# Fitting a nanobody to an Oceanispirochaeta protein

The target is a dinitrogenase iron-molybdenum cofactor biosynthesis domain-containing protein from Oceanispirochaeta, possibly just one domain of it. The site spans two helical stretches and their adjoining loops.

Target sequence: MILALCSKGTDLDSELDERFGRCENFLIYDTEEETFLSLKNMAKDEAGGAGLLAVQLIVDQGAGVLIAPEVGPQGMDALIQFGIPVFKQGKSKTANAAIKAWSNHQLPLIEKNKSTGLRRA

Starting nanobody: QVQLQESGGGLVQAGGSLRLSCAASGTINSNSVMGWYRQAPGKEREFVATINGKGNTRYADSVKGRFTISRDNAKNTVYLQMNSLKPEDTAVYYCAVLIFSSSFELYWGQGTQVTVSS

Predicted structure:
């Protein structure tokens, strides 16, 4: 499973960022290989559309789960289309702490039912 | 404007294989993602697989190891090789193109029926 997390730093001991679209970095963690990479969030400097560009960045890394703070409606719509569930990261914690909490089923799933998502044919 | 034309659906026995194809017309940039989604009767449309312009793929857990997505960027065509088909795979399969720009643009095909008999 490939996890994406929002981080103020570049390693798993870094503090989680309170923002999704404008976070400093994404951490991309592979739970099977137990490896990670840090990805600078180029979307954080955009005048608009940061949430959608952030989704593109993590999708390009093959993320299958997002652990994040609040995600805006357009970002949630895109994540739903890619089949990426979003879990609430909770209070200020490190990426390691969030990964452990997620693996123990302690993070709540963010509801998707209020978005303008997929049209039924 | 992007238009999508799907082919390859049909009836197959459980354990069989099908290959879906979807050709996109119009302008598709390197930020585009092509994918397959499906909708079974009485259920919501669900993600099956995506492939980006660099060839990075994602799969729903229910199809990993059985389905393979690929694309031919020169033909703007995406393929879904479906192996070891199960009755639970019975659905209308939709091709999609997802484009990241200043907004999120989503284009759908008309769908092709896949029916897996036991």
């Amino acid at each position: 499973m490939i996890l994406a997390l929002c981080s103020k730093g570049t390693d798993l001991d870094s503090e989680l960022d309170e923002r999704f679209g404008r976070c400093e970095n994404f951490l991309i963690y592979d739970t099977e290989e137990e490896t990670f990479l840090s990805l600078k969030n180029m979307a954080k400097d955009e005048a608009g559309g940061a949430g959608l560009l952030a989704v593109q960045l993590i999708v390009d890394q093959g993320a299958g789960v997002l652990i994040a703070p609040e995600v805006g409606p357009q970002g949630m719509d895109a994540l739903i289309q890619f089949g990426i569930p979003v879990f609430k990261q909770g209070k200020s914690k490190t990426a390691n702490a969030a990964i452990k909490a997620w693996s123990n089923h302690q993070l709540p799933l963010i509801e998707k039912n209020k978005s303008t998502g997929l049209r039924r044919a | 404007q992007v238009q999508l034309q799907e082919s390859g659906g049909g009836l197959v026995q459980a354990g069989g294989s099908l290959r879906l194809s979807c050709a996109a017309s119009g302008t598709i940039n390197s930020n585009s993602v092509m994918g397959w989604y499906r909708q079974a009767p009485g259920k919501e449309r669900e993600f099956v697989a995506t492939i980006n312009g660099k060839g990075n793929t994602r799969y729903a857990d229910s199809v990993k190891g059985r389905f393979t997505i690929s694309r031919d960027n020169a033909k703007n065509t995406v393929y879904l090789q479906m192996n070891s088909l199960k009755p639970e795979d019975t659905a209308v399969y939709y091709c999609a193109v997802l484009i990241f720009s200043s907004s999120f643009e989503l284009y759908w095909g008309q769908g092709t029926q896949v029916t897996v008999s036991s």

One target helix offers L52, V55, Q56 and D60, and the other A78, Q81 and F82. The nanobody's CDR3 loop reaches both, CDR2 lies near target D60, and framework residues meet target Q81 to G83. Numbering is sequential along each chain, without an antibody scheme.

All structures and outcomes here are computed, so they are plausible but untested by experiment. Each variant makes swaps in the best nanobody so far, called the reference, and those swaps carry forward only if it becomes the new reference.

1. F104W+L106F enlarges two CDR3 residues: F104 rests against target L52, A78, Q81 and F82, and L106 against Q81. For this variant, the predicted strength of binding shrinks. No reliable placement emerges, perhaps because the larger rings crowd the helices.

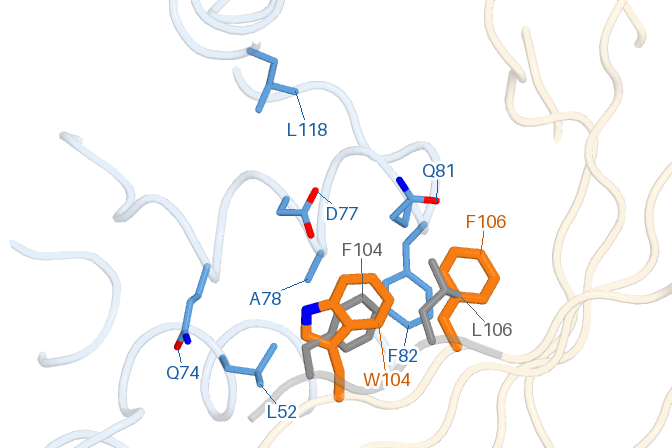
F104W+L106F near target L52, A78, Q81 and F82, with old side chains gray, new ones orange and target residues blue. Dashes in these pictures mark polar contacts in a single prediction; a bond that most other predictions lack is treated as absent in the text.

2. N52S+N56K+R58N+F100E alters CDR2 and CDR3. N52 and N56 hydrogen-bond to target D60, R58 bonds to the backbone of target A63 and F82, and F100 covers target L52, V55, Q56 and F82. Interaction is expected to be strongly disfavoured. The complex is uncertain, but a charge on that greasy patch is one plausible cause.

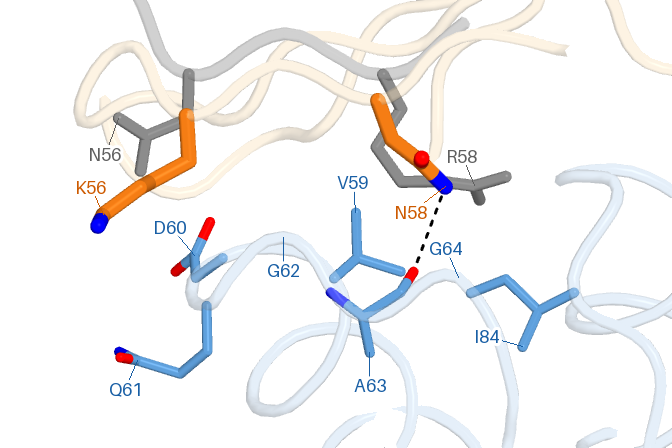
R58N+N56K beside target D60, G62, A63 and I84.

3. F100V+F104W replaces both CDR3 phenylalanines that share target L52 and F82. This presumably makes the binder far inferior to the reference. It finds no dependable pose; valine may leave a gap while tryptophan needs extra room.

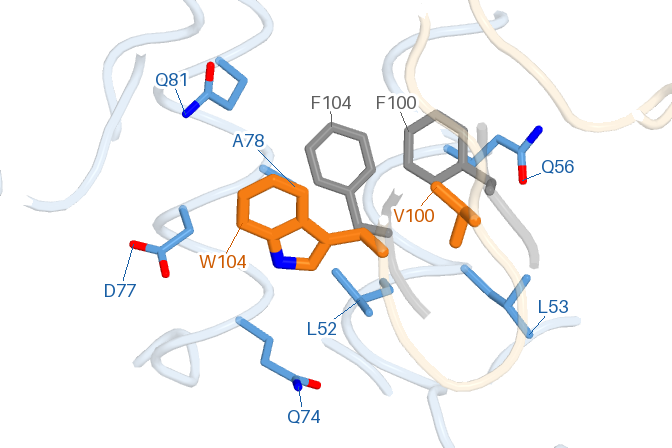
F100V+F104W near target L52, Q56, A78 and Q81.

4. N56Y+R58N changes CDR2, where N56 bonds to the target backbone at D60, and R58 does so at A63 and F82 while touching G62 and I84. The computed affinity is improved, making this the reference. Y56 lies against target I2, Q61 and G62, and N58 hydrogen-bonds to the backbone of target G83. A broad ring and a short amide may suit this surface, though their contributions cannot be separated.

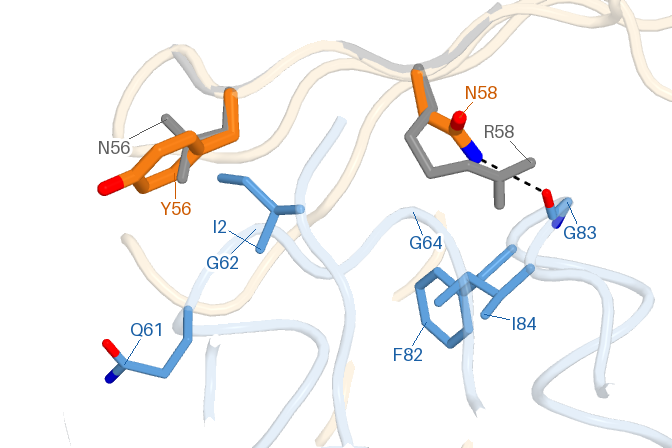
N56Y+R58N near target I2, Q61, G62 and G83, with the old binder laid onto the new pose.

5. L98E+F100P replaces CDR3's L98, which touches target Q81 and F82, and F100, which touches V55, Q56 and F82. What this does is sharply reduce predicted binding. No clear pose results. Glutamate is probably costly to bury, and proline may distort the loop.

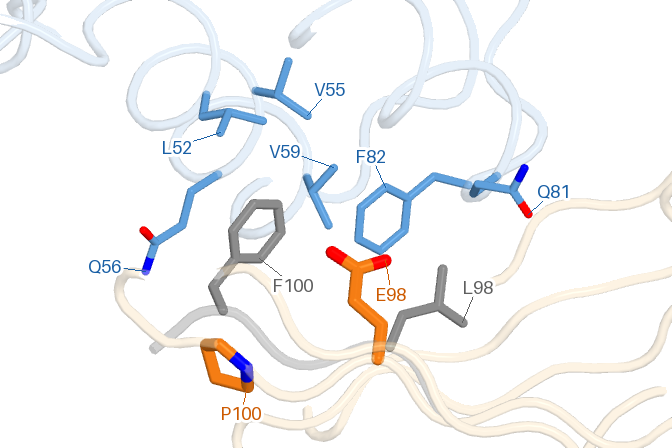
L98E+F100P overlaid on the earlier pose, near target V55, Q81 and F82.

6. Y56N+T57A+N58R+F100L restores the original residues at 56 and 58, now touching target I2, Q61, G62 and G83. It also trims T57, which has no steady partner, and removes the ring over target V55, Q56 and F82. The variant is predicted to lose much affinity. With no trustworthy structure, the blame is hard to divide, but undoing the CDR2 gain probably contributes.

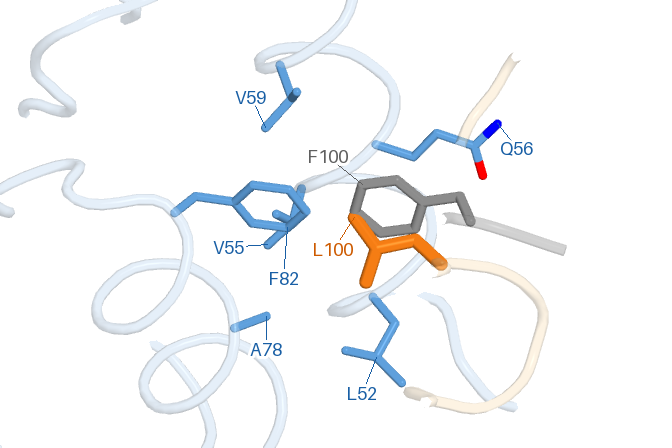
F100L among target L52, V55, Q56 and F82.

7. N31D+K54F+Y56G+L106A spans all three CDRs. N31 and K54 graze the area around target D60, Y56 covers target I2, Q61 and G62, and L106 meets target Q81. Modelled binding weakens. None of the new residues holds a steady contact, so lost packing at 56 and 106 is a likely cause.

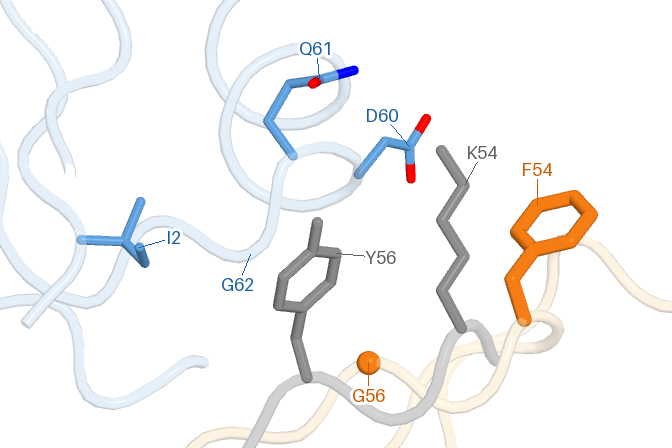
Y56G+K54F near target I2, D60, Q61 and G62.

8. L98V+F100L shrinks two CDR3 residues that together touch target V55, Q56, Q81 and F82. Interaction is predicted to be disfavoured. The pose shifts: L100 keeps the phenylalanine's partners, while V98 retains target F82 but loses Q81. Shrinking both may leave the patch too loosely covered.

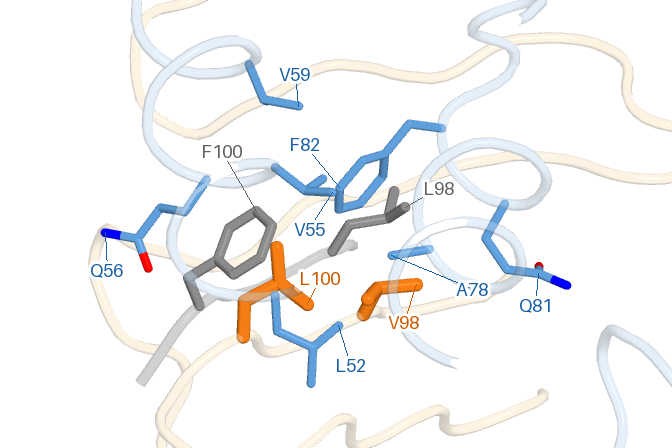
L98V+F100L beside target V55, Q56, Q81 and F82.

9. N31D+Y56Q+L98Q+F104Y adds polarity. N31 brushes target Q56 and D60, Y56 lies by target G62, and L98 and F104 both meet target Q81 and F82. The resulting binder is predicted to be far inferior. Its placement is unresolved, and polar groups around target F82 may be part of the trouble.

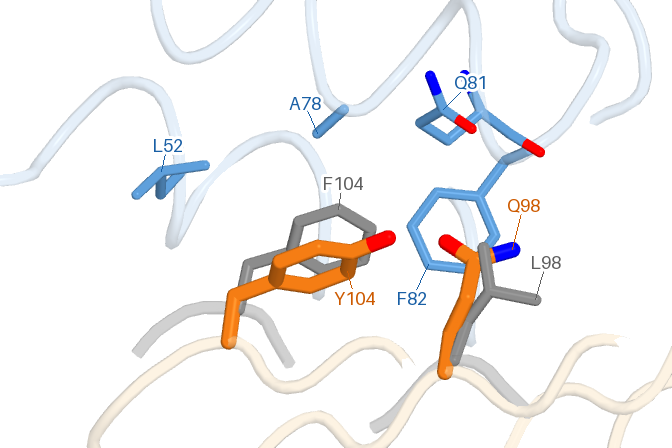
F104Y+L98Q overlaid on the earlier pose, near target L52, A78, Q81 and F82.

10. N52Q+Y56R lengthens CDR2's N52, which bonds to the backbone of target V59, and replaces the ring against target I2, Q61 and G62. Computed affinity is badly compromised. No convincing complex forms, possibly because long, flexible side chains cannot reproduce that close fit.

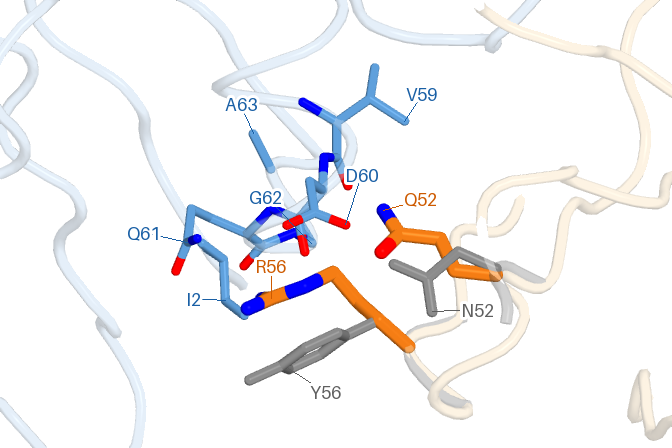
N52Q+Y56R overlaid on the earlier pose, near target V59, D60, Q61 and G62.

11. F100L+L106K changes CDR3's contacts with target V55, Q56 and F82 at position 100, and with Q81 at 106. The pair greatly boosts predicted binding and becomes the reference. L100 keeps the same partners, while K106 forms a salt bridge with target D77. Binder F104 also reaches D77, and T50 gains a hydrogen bond to the backbone of target F82. The charge pair is the likeliest explanation, although L106K is not tested alone.

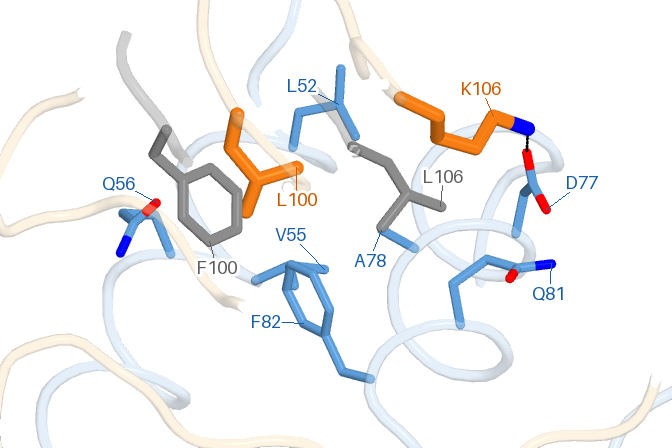
F100L+L106K near target V55, Q56, D77 and F82.

12. N52A+L100R+S101L+K106Y replaces, respectively, a backbone bond to target V59, packing around V55 and F82, a faint touch on L52, and the D77 salt bridge. The variant is expected to lose a great deal of affinity. In a shifted pose, A52 and R100 only skim the target, L101 takes over L52, V55 and Q56, and Y106 meets target L118 and A121. These gains apparently cannot repay the lost bridge and the separation of binder V33 and T50 from target F82.

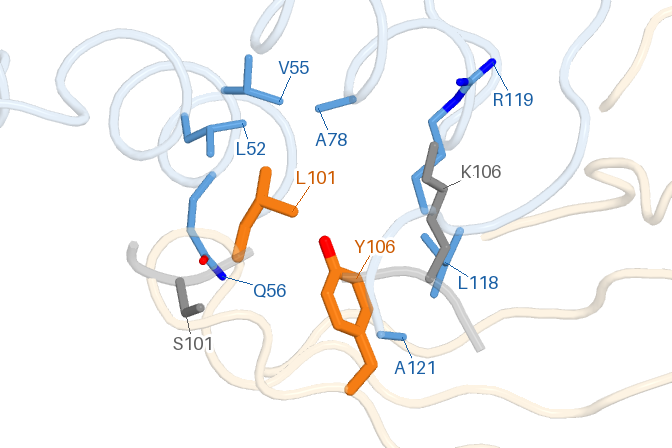
S101L+K106Y near target L52, V55, Q56, L118 and A121.

13. Y56P+S103R removes the CDR2 ring on target Q61 and G62 and enlarges a CDR3 serine grazing target L52 and Q74. The predicted strength of binding drops. P56 keeps only G62, and R103 stays peripheral. Binder K54 gains a salt bridge to target D60 and nearby hydrogen bonds rearrange, but the lost packing seems to matter more.

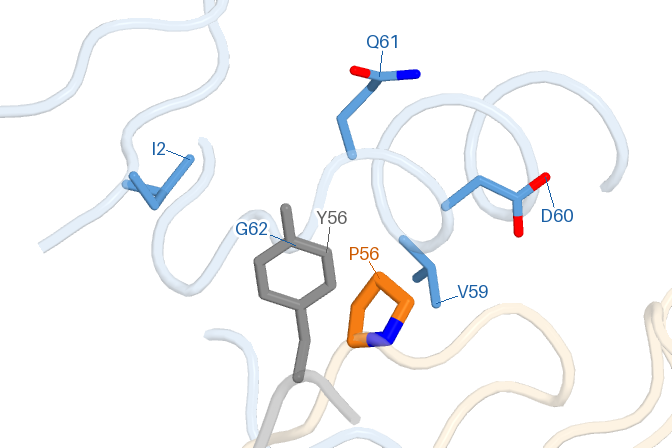
Y56P beside target D60, Q61 and G62.

14. N58D+S103N changes N58, which bonds to the backbone of target F82, and S103, loosely beside target L52 and Q74. Interaction is computed to be heavily disfavoured, with no reliable pose. Aspartate is the likelier culprit, since it cannot donate a side-chain hydrogen bond to a backbone carbonyl as asparagine can.

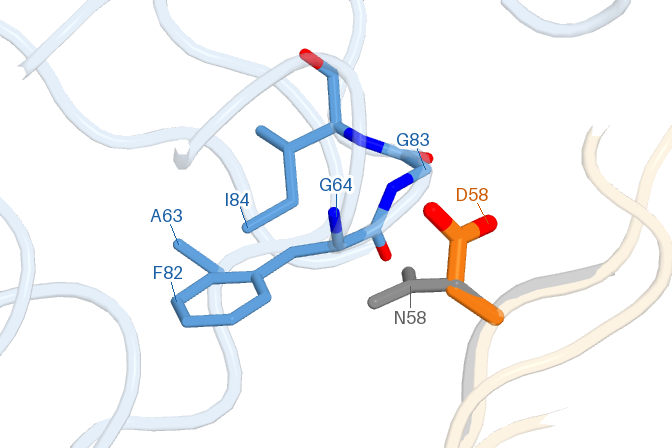
N58D overlaid on the earlier pose, near target F82, G83 and I84.

15. L100V+S102A+S103G+F104R rewrites CDR3. The serines skim target L52, L100 touches target V55, Q56 and F82, and F104 spans target L52, D77, A78, Q81 and F82. This presumably leaves the binder far inferior to the reference. New contacts cannot be read reliably, but arginine seems a poor substitute for a ring between the helices.

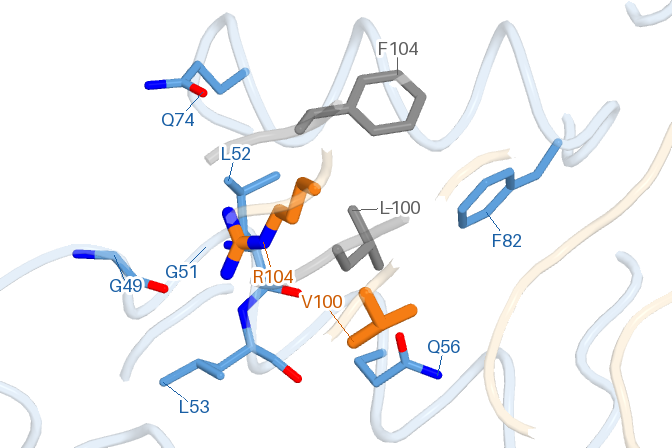
F104R+L100V overlaid on the earlier pose, near target L52, Q56, Q74 and F82.

16. T50N+N58S replaces two CDR2 residues that hydrogen-bond to the backbone of target F82. Predicted affinity is severely compromised, and the pose is uncertain. Both replacements remain polar, which suggests that reach and shape matter here too.

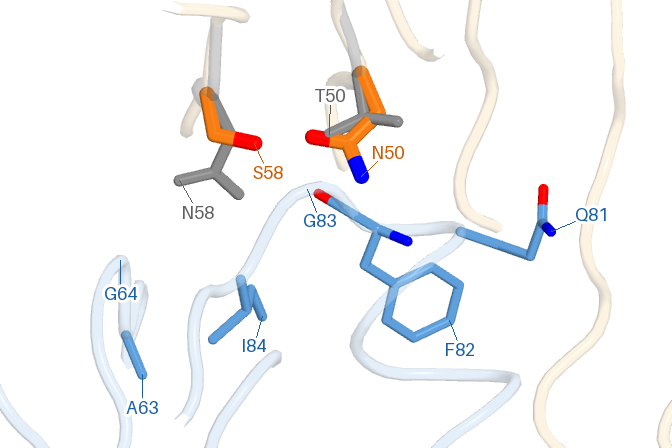
T50N+N58S overlaid on the earlier pose, near target Q81, F82 and G83.

17. N52T+K54N+L98F+S101G touches CDR2 and CDR3. N52 bonds to the backbone of target V59, L98 meets target Q81 and F82, and K54 and S101 graze target D60 and L52, respectively. The swaps boost modelled binding, giving a new reference. T52 rests on V59, N54 bonds to the D60 backbone, F98 covers Q81 and F82, and G101 stays marginal. Binder N31, Y56 and N58 gain contacts, while T50 loses its hydrogen bond. Fuller packing and the new bonds may both help, but no swap can claim the credit.

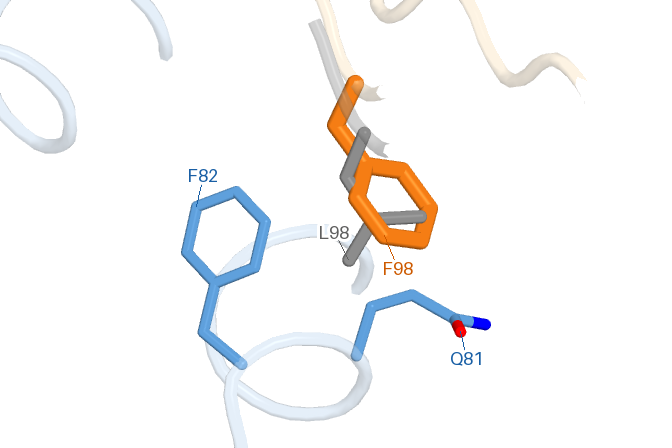
L98F beside target Q81 and F82.

18. T57A+N58R+F98R+K106T changes the uninvolved T57, N58's bonds to the target backbone at F82 and G83, the ring on target Q81 and F82, and the bridge to target D77. The variant is predicted to lose affinity heavily. No credible pose remains, plausibly because it removes a useful charge and puts another against a hydrophobic surface.

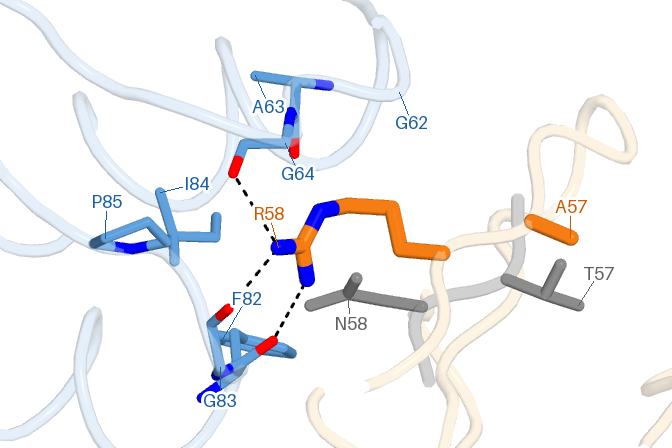
N58R+T57A near target G62, F82, G83 and I84.

19. L100E+F104Q makes polar two CDR3 residues that both press against target L52 and F82. The expected strength of binding shrinks drastically. The nanobody has no well-defined placement, consistent with this patch needing nonpolar cover.

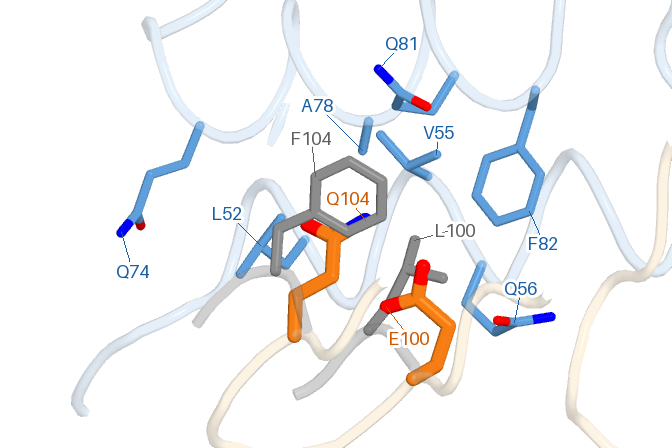
L100E+F104Q near target L52, V55, A78 and F82.

The best design is variant 17, which carries N52T+K54N+N56Y+R58N+L98F+F100L+S101G+L106K. It is predicted to bind far better than the start, and its interface is modelled with confidence.

Final nanobody: QVQLQESGGGLVQAGGSLRLSCAASGTINSNSVMGWYRQAPGKEREFVATITGNGYTNYADSVKGRFTISRDNAKNTVYLQMNSLKPEDTAVYYCAVFILGSSFEKYWGQGTQVTVSS

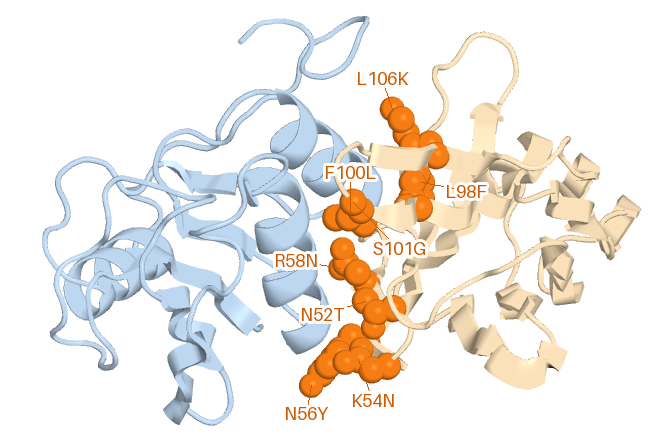
The final complex, with the target pale blue, the binder pale orange and side chains that differ from the start as orange spheres.

The predictions favour hydrophobic cover over target F82 and the neighbouring L52, V55 and A78. Binder F98, L100 and F104 supply it, supported by V33, F47 and T50, while Y37 holds target Q81. Leucine or phenylalanine can serve at 98 and 100, depending on the accompanying swaps. Every variant replacing F104 fares worse, though none changes it alone.

Around that core, they favour lysine at 106 opposite target D77, tyrosine at 56 over target D60 to G62, and compact hydrogen-bonding residues, N54 and N58, against the target backbone. They argue against charged or polar side chains at 98, 100 and 104, against removing the ring at 56, and against an acid at 58.